# Nanobody substitutions against Fodinibius peptidase M23

Target, peptidase M23 from Fodinibius: MNTYSDYNFGKVMDYPDNRDALYLFDFSQGYDADFIRSKEWGIGKYNEKRSNMYLESMFHNERNVHMGIDIWTQTGAPVFSFWDGEVAYIQNNDQPGDYGPTIVIKYELNDSPLYALYGHLSEEALEMVSVGEAIKKGQKIATLGSQGVNGGWAPHLHFQLSVEDPQEADMPGVVAPENREEALQTFPDPRIVLGDLY

Starting nanobody, numbered sequentially: QVQLQESGGGLVQPGGSLRLSCAASGSVFVIMGAGWYRQAPGKQREQVATIMGRRGIKYADSVKGRFTISRDNAKNTVYLQMNSLKPEDTAVYYCNAAVLTVGGKLIESWGQGTQVTVSS

Folding the sequences together gives this model.
Amino acid sequence: MNTYSDYNFGKVMDYPDNRDALYLFDFSQGYDADFIRSKEWGIGKYNEKRSNMYLESMFHNERNVHMGIDIWTQTGAPVFSFWDGEVAYIQNNDQPGDYGPTIVIKYELNDSPLYALYGHLSEEALEMVSVGEAIKKGQKIATLGSQGVNGGWAPHLHFQLSVEDPQEADMPGVVAPENREEALQTFPDPRIVLGDLY
Amino acid sequence: QVQLQESGGGLVQPGGSLRLSCAASGSVFVIMGAGWYRQAPGKQREQVATIMGRRGIKYADSVKGRFTISRDNAKNTVYLQMNSLKPEDTAVYYCNAAVLTVGGKLIESWGQGTQVTVSS
Repeated sequence: MNTYSDYNFGKVMDYPDNRDALYLFDFSQGYDADFIRSKEWGIGKYNEKRSNMYLESMFHNERNVHMGIDIWTQTGAPVFSFWDGEVAYIQNNDQPGDYGPTIVIKYELNDSPLYALYGHLSEEALEMVSVGEAIKKGQKIATLGSQGVNGGWAPHLHFQLSVEDPQEADMPGVVAPENREEALQTFPDPRIVLGDLY
Repeated sequence: QVQLQESGGGLVQPGGSLRLSCAASGSVFVIMGAGWYRQAPGKQREQVATIMGRRGIKYADSVKGRFTISRDNAKNTVYLQMNSLKPEDTAVYYCNAAVLTVGGKLIESWGQGTQVTVSS
């Protein structure tokens, strides 16, 4: 059930409102940047088990269930806040496979905090907003980073919610299957604020 | 394609040190994560150390405080510094990496292994 049905949230990117224009990727079969780039707008699903994307033996099958939603499009595409909030953390997670430039915004919804992570941003995003800055619904807060700065991925937004304070501009974007049930409570389905992208 | 090549193994006395290197070559854009594994005769392959994105570094309990994993992203090379070696560390050591290729594929690659023998 959507606990925020009384809110009129904004979009986090300029994807079309017609969800038939959004290509729904199946990352359980692995990662293919050329195929991803062939689509103007693509979606990576929440709660998807991605065994071949993160390669089990490398990560000991620990972290292959996706805890956010990916929105795949072009480098430089603008990123917006879905609601009024405050910038809680800014960090460049600049290791390969990581989020690259990252912003976490704290929102107050139904008298409770909700944190949203916006990852794989451009380096420009590190200077567009400041920690403690008030943010308005629909405000441009970043642009998407290139493969060279975003952790090595094709351009996309990793968008993830947390009901807990992450304490930094970072969240576990994937979890092990045995931790899935607990993680789904901590990192709720981003569609509760993004709507039914799929 | 991508190849991983280990080097730096050999024969060493107990208490000695070795540094293993694992160089990735071929169509490598970036190493996303890497690890060292070992297999002694008659035993299953076991994880020794891994280095992964923001979660950093993990070690097997048997090597904590003695082994150090590190990486040089510019050289596409991963290292294992092994200090205070014991006879129980004798094994073939394998490098493993998750590699993002220039062609945009994410693949897993394994090295051929390098022998480490700790004996008086």

All structures and binding effects here are computed predictions, not measurements.

## CDR2 and the target's acidic loops

The first step combines M52A in CDR2 with K105L in CDR3. The binder's Met52 rests against target Phe59, and its Lys105 forms a salt bridge with target Asp32. Together, the substitutions improve predicted binding over the starting design. Ala52 now touches target Met58, while Leu105 stays against Asp32 without the charge pairing. Binder Met32 and Ala98 gain contacts along the target's Leu55–Met58 stretch, though Tyr37 and Arg54 lose some of theirs. The smaller alanine may let the surfaces settle closer, but neither substitution is tested alone. Both enter the reference, the best design so far.

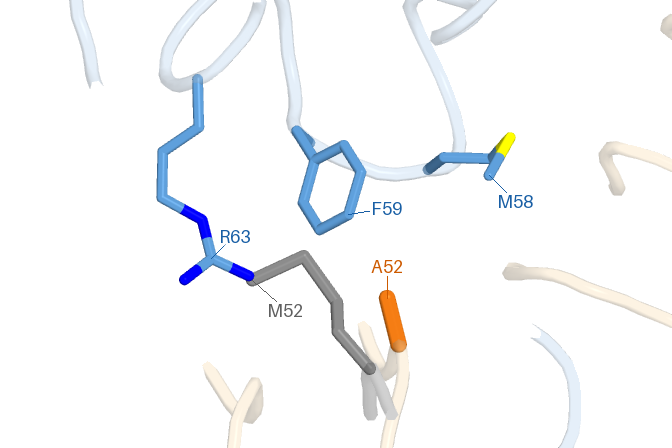
M52A near target Met58, Phe59 and Arg63, with the old side chain gray, the new one orange and target residues blue. In every panel, a dashed line is a polar contact in that particular model; the discussion ignores those that don't recur across predictions.

R55K replaces a binder arginine that pairs with target Asp170. The swap is expected to make a stronger binder. Lys55 reaches Glu168 as well as Asp170, and neighboring binder Arg54 gains a salt bridge to Asp170. Since the charge is unchanged, lysine's smaller tip probably fits this acidic patch better. Lys55 joins the reference.

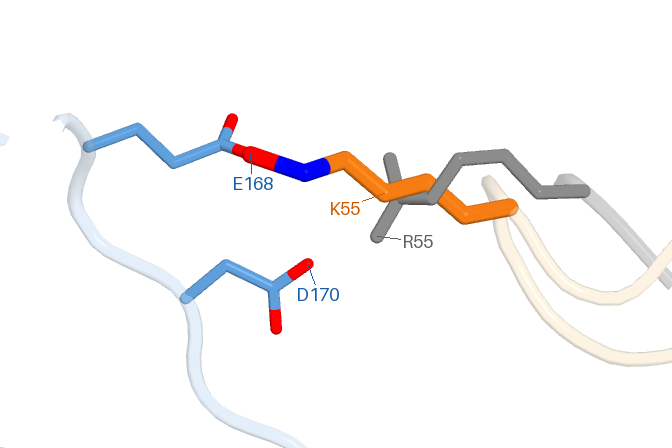
R55K beside target Glu168 and Asp170.

R54Q comes with G103H in CDR3. Binder Arg54 hydrogen-bonds to target Asn93, bonds through its backbone to Asp98, and pairs with Glu168 and Asp170; Gly103 only grazes target Asp34. Set against the reference, the variant's modelled binding is inferior. Gln54 lies against target Phe59 without those polar links, and His103 remains peripheral. Losing the positive charge is the likelier cause.

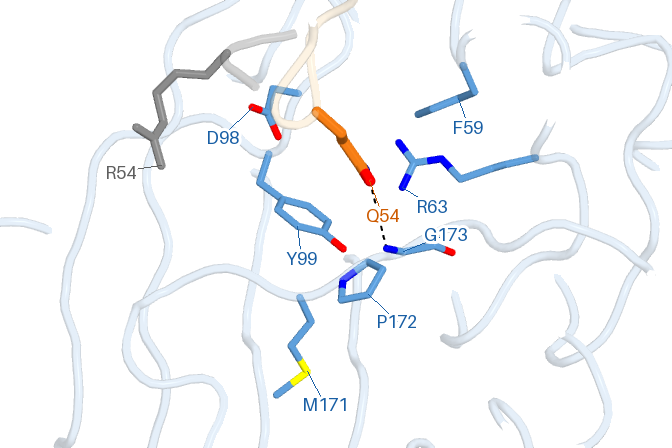
R54Q, with the old binder laid onto the new pose, near target Phe59, Arg63, Asp98, Tyr99 and Met171–Gly173.

## Around the target's Leu55–Phe59 stretch and Pro96 loop

G33A adds a methyl group at a CDR1 position with no consistent target contact. Predicted affinity is preserved. Binder Ala33 and Ala52 both meet target Phe59, and binder Tyr37 hydrogen-bonds to the backbone of target Met58. These additions bring no clear benefit, and the reference keeps Gly33.

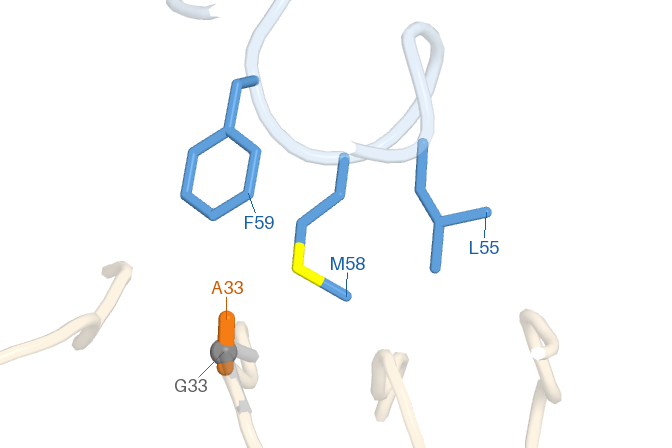
G33A beside target Leu55, Met58 and Phe59.

K55R and A98V alter the lysine paired with target Glu168 and Asp170 and a CDR3 alanine resting on target Leu55. The variant is predicted to bind worse than the reference. Val98 touches target Leu55 and Met58, but Arg55 scarcely reaches Asp170. Hydrogen bonds from binder Arg54 to target Asp98 and from binder Asn73 to target Gln95 disappear. Undoing the earlier lysine substitution could explain the loss, leaving valine's own effect unknown.

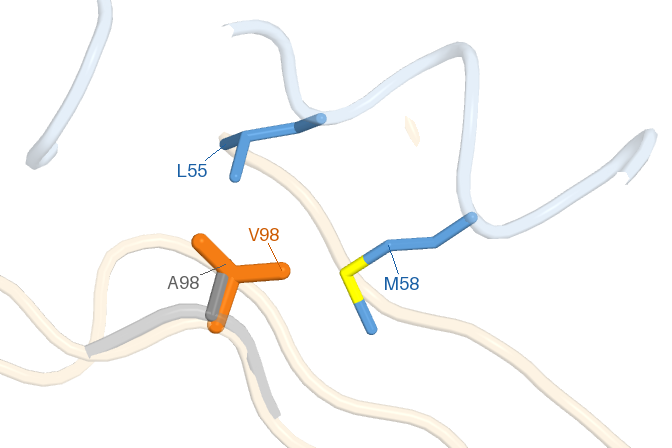
A98V beside target Leu55 and Met58.

I31M and G53T change binder residues that only brush the target: Ile31 at Pro96, and Gly53 at Gln95, Pro96 and Asp98. Computed affinity is compromised. Both new side chains remain marginal contacts, and binder Arg54 loses its backbone bond to Asp98. A branched threonine may distort the CDR2 turn where glycine allows it freedom, although Met31 could also contribute.

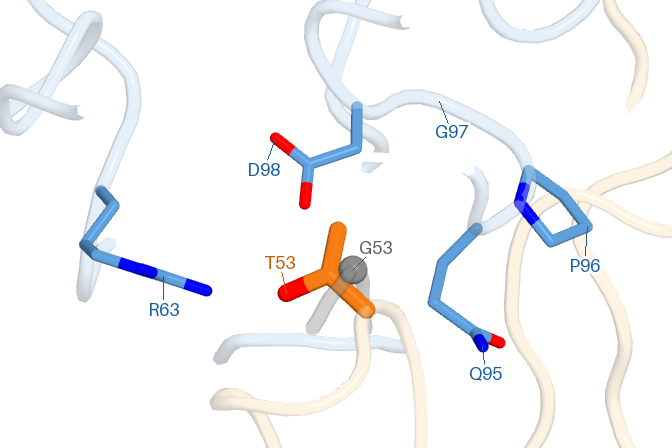
G53T near target Arg63 and Gln95–Asp98.

## CDR3 and the target's Tyr31–Asp34 edge

A97K replaces a binder alanine that has no regular contact with the target. The substitution sharply reduces predicted binding. No reliable bound arrangement emerges, so contacts cannot explain the result. A long, charged side chain may disrupt packing at the base of CDR3.

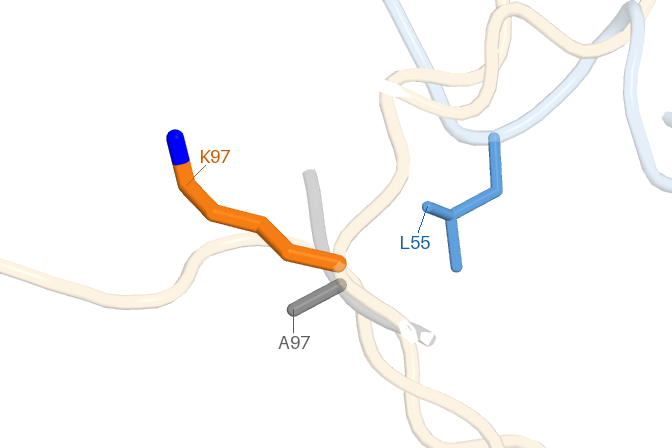
A97K near target Leu55, with the variant laid onto the earlier design's pose.

G104Y is paired with L106I. Binder Gly104 makes a backbone-to-backbone hydrogen bond with target Ala33, and Leu106 nestles against target Tyr31 and Trp153. Swapping in both is expected to leave a much weaker binder. The variant cannot be placed on the target with confidence. Tyrosine may disturb a turn that needs glycine, or isoleucine's branching may fit the aromatic surface poorly; this step cannot separate them.

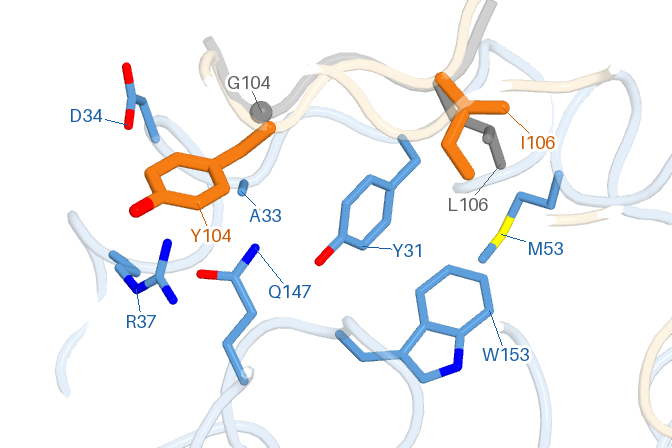
G104Y and L106I, laid onto the earlier design's pose, near target Tyr31, Ala33, Asp34, Arg37, Met53, Gln147 and Trp153.

G103D puts an acid in place of the binder glycine that grazes target Asp34. Its modelled binding is indistinguishable from that of the reference, which keeps glycine. Asp103 is just as peripheral, probably leaving its charge in solvent. This tolerance supports, without proving, the idea that R54Q caused the earlier loss with G103H.

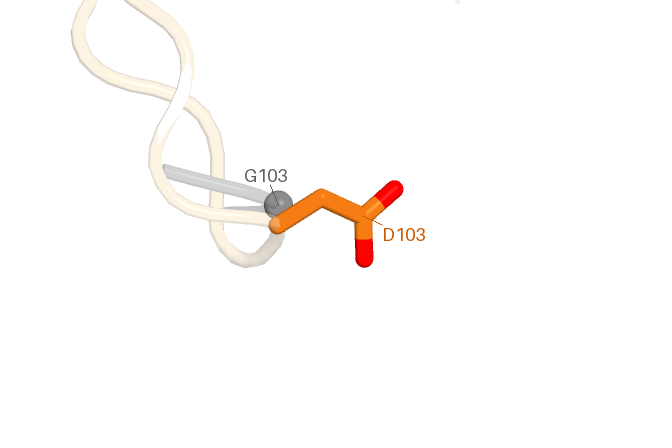
G103D, with no target residue close enough to be drawn.

## Side-chain size along CDR2, CDR3 and their support

R54F and K55R change both binder residues that pair with target Glu168 and Asp170. Predicted affinity falls steeply. Phe54 lies against target Phe59, Gly97 and Asp98, Arg55 pairs only with Asp170, and binder Asn73 loses its bond to target Gln95. Aromatic packing apparently cannot replace the arginine's polar network, though giving up Lys55 probably adds to the cost.

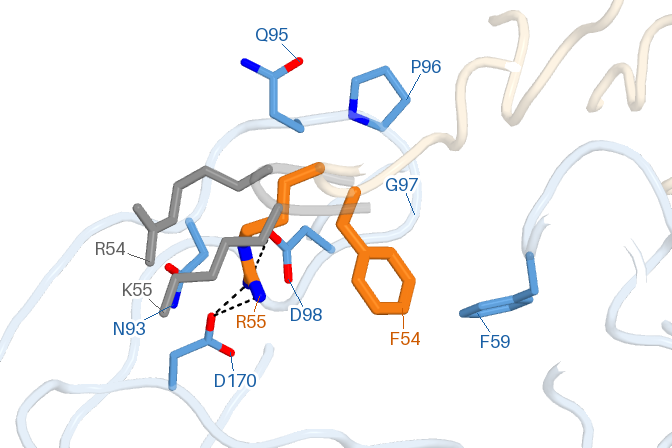
R54F and K55R near target Phe59, Asn93, Gln95–Asp98 and Asp170.

A34G and L105Y alter a CDR1 alanine with no steady target contact and the CDR3 leucine lying on target Asp32. The variant is computed to bind worse than the reference. Gly34 gains a backbone hydrogen bond with target Ser57, and Tyr105 still lies on Asp32. These contacts do not account for the decline; removing the alanine's methyl might loosen the nanobody's own packing.

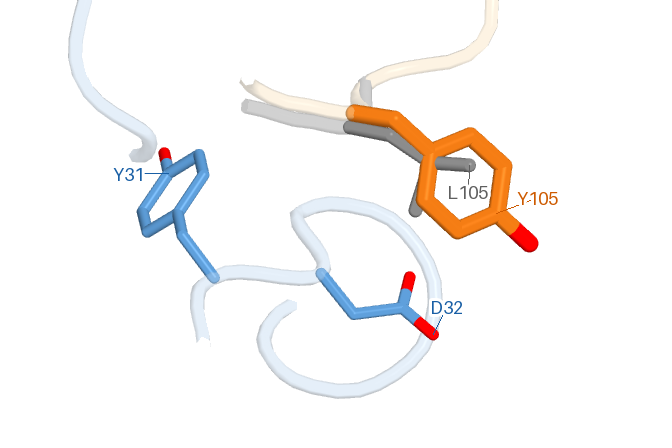
L105Y beside target Tyr31 and Asp32.

A97I and L106F enlarge the alanine at the base of CDR3 and the leucine against target Tyr31 and Trp153. Expected affinity is severely compromised. No dependable pose is obtained. As with A97K, extra bulk at binder position 97 may be responsible, but Phe106 could also crowd the target.

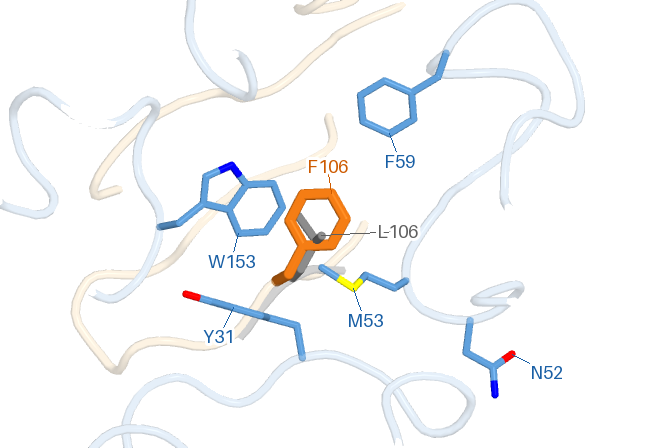
L106F near target Tyr31, Asn52, Met53, Phe59 and Trp153.

R54Y and L106Y place tyrosines at the binder's Arg54, which engages target Asn93, Asp98, Glu168 and Asp170, and at Leu106, on target Tyr31 and Trp153. The pair greatly reduces predicted binding. The bound arrangement is too uncertain to read. Disturbing both a charged and a hydrophobic anchor is a plausible cause, with the share of each unknown.

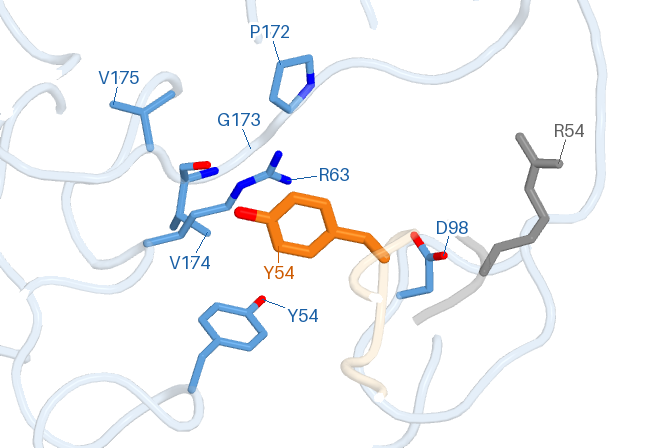
R54Y, laid onto the earlier design's pose, near target Tyr54, Arg63, Asp98 and Pro172–Val175.

## CDR1 and the target's Gln147–Gly152 loop

F29I replaces a binder ring resting on target Gln147. The swap is expected to leave an equally good binder. Ile29 hardly reaches Gln147, suggesting that this contact contributes little. The reference keeps Phe29.

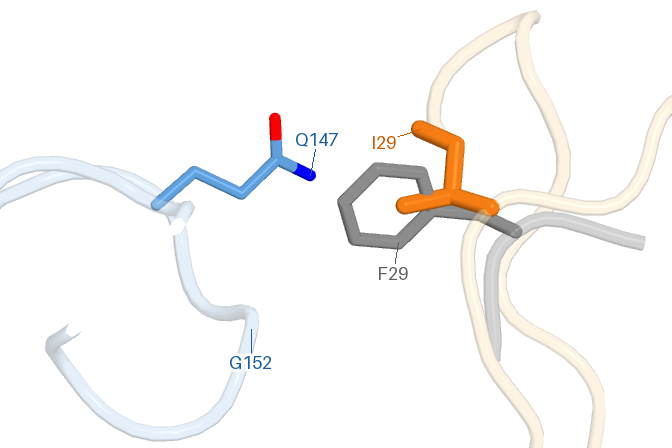
F29I near target Gln147 and Gly152.

F29Y is combined with V30Y, changing the binder residues that touch target Gln147 and Pro96, respectively. Set against the reference, the variant's predicted binding is superior. Tyr29 stays on Gln147, while Tyr30 keeps Pro96 and extends over target Gly151 and Gly152. Glycines leave backbone exposed for a flat ring to cover, making Tyr30 the likelier contributor, although it is not tested alone. Both substitutions are kept.

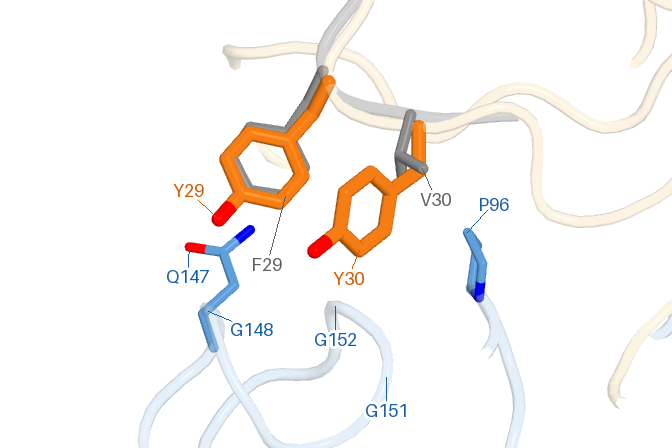
F29Y and V30Y near target Pro96, Gln147, Gly148, Gly151 and Gly152.

## The assembled interface

The best design carries F29Y, V30Y, M52A, R55K and K105L. It is predicted to bind far better than the start, with moderate confidence in the modelled interface.

Final sequence: QVQLQESGGGLVQPGGSLRLSCAASGSVYYIMGAGWYRQAPGKQREQVATIAGRKGIKYADSVKGRFTISRDNAKNTVYLQMNSLKPEDTAVYYCNAAVLTVGGLLIESWGQGTQVTVSS

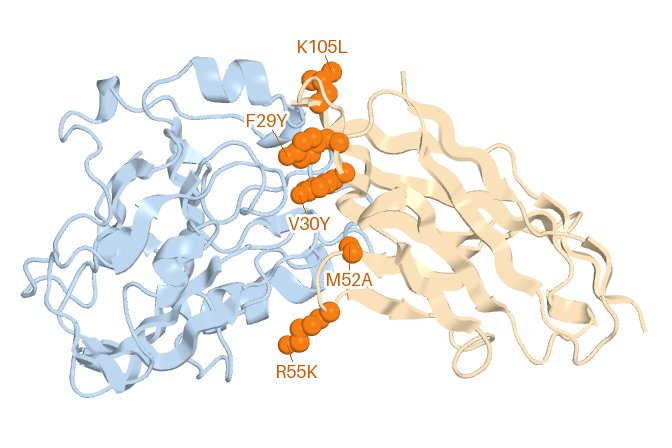
The final complex, with the target pale blue, the binder pale orange and side chains that differ from the start as orange spheres.

The predictions favor positive charge facing the target's Glu168 and Asp170: arginine at binder position 54, and lysine over arginine at 55. In CDR1 they favor the tyrosine pair, with Tyr30 covering the target's Pro96, Gly151 and Gly152, alongside binder Met32 against target Pro96, Gly97 and Trp153.

In CDR3, the favored design keeps Leu100 and Leu106 against target Tyr31, a small Ala98 against target Leu55 and Met58, and Gly104 bonded to the backbone of target Ala33. Binder Ala52 and Leu105 are supported as a pair, while position 103 tolerates aspartate and position 29 isoleucine.

The predictions argue against bulk at binder position 97 and against uncharged residues at 54. Replacing Ala34, Gly53, Gly104 or Leu106 also looks risky, although that evidence, like the evidence against replacing Arg54, comes only from combined substitutions.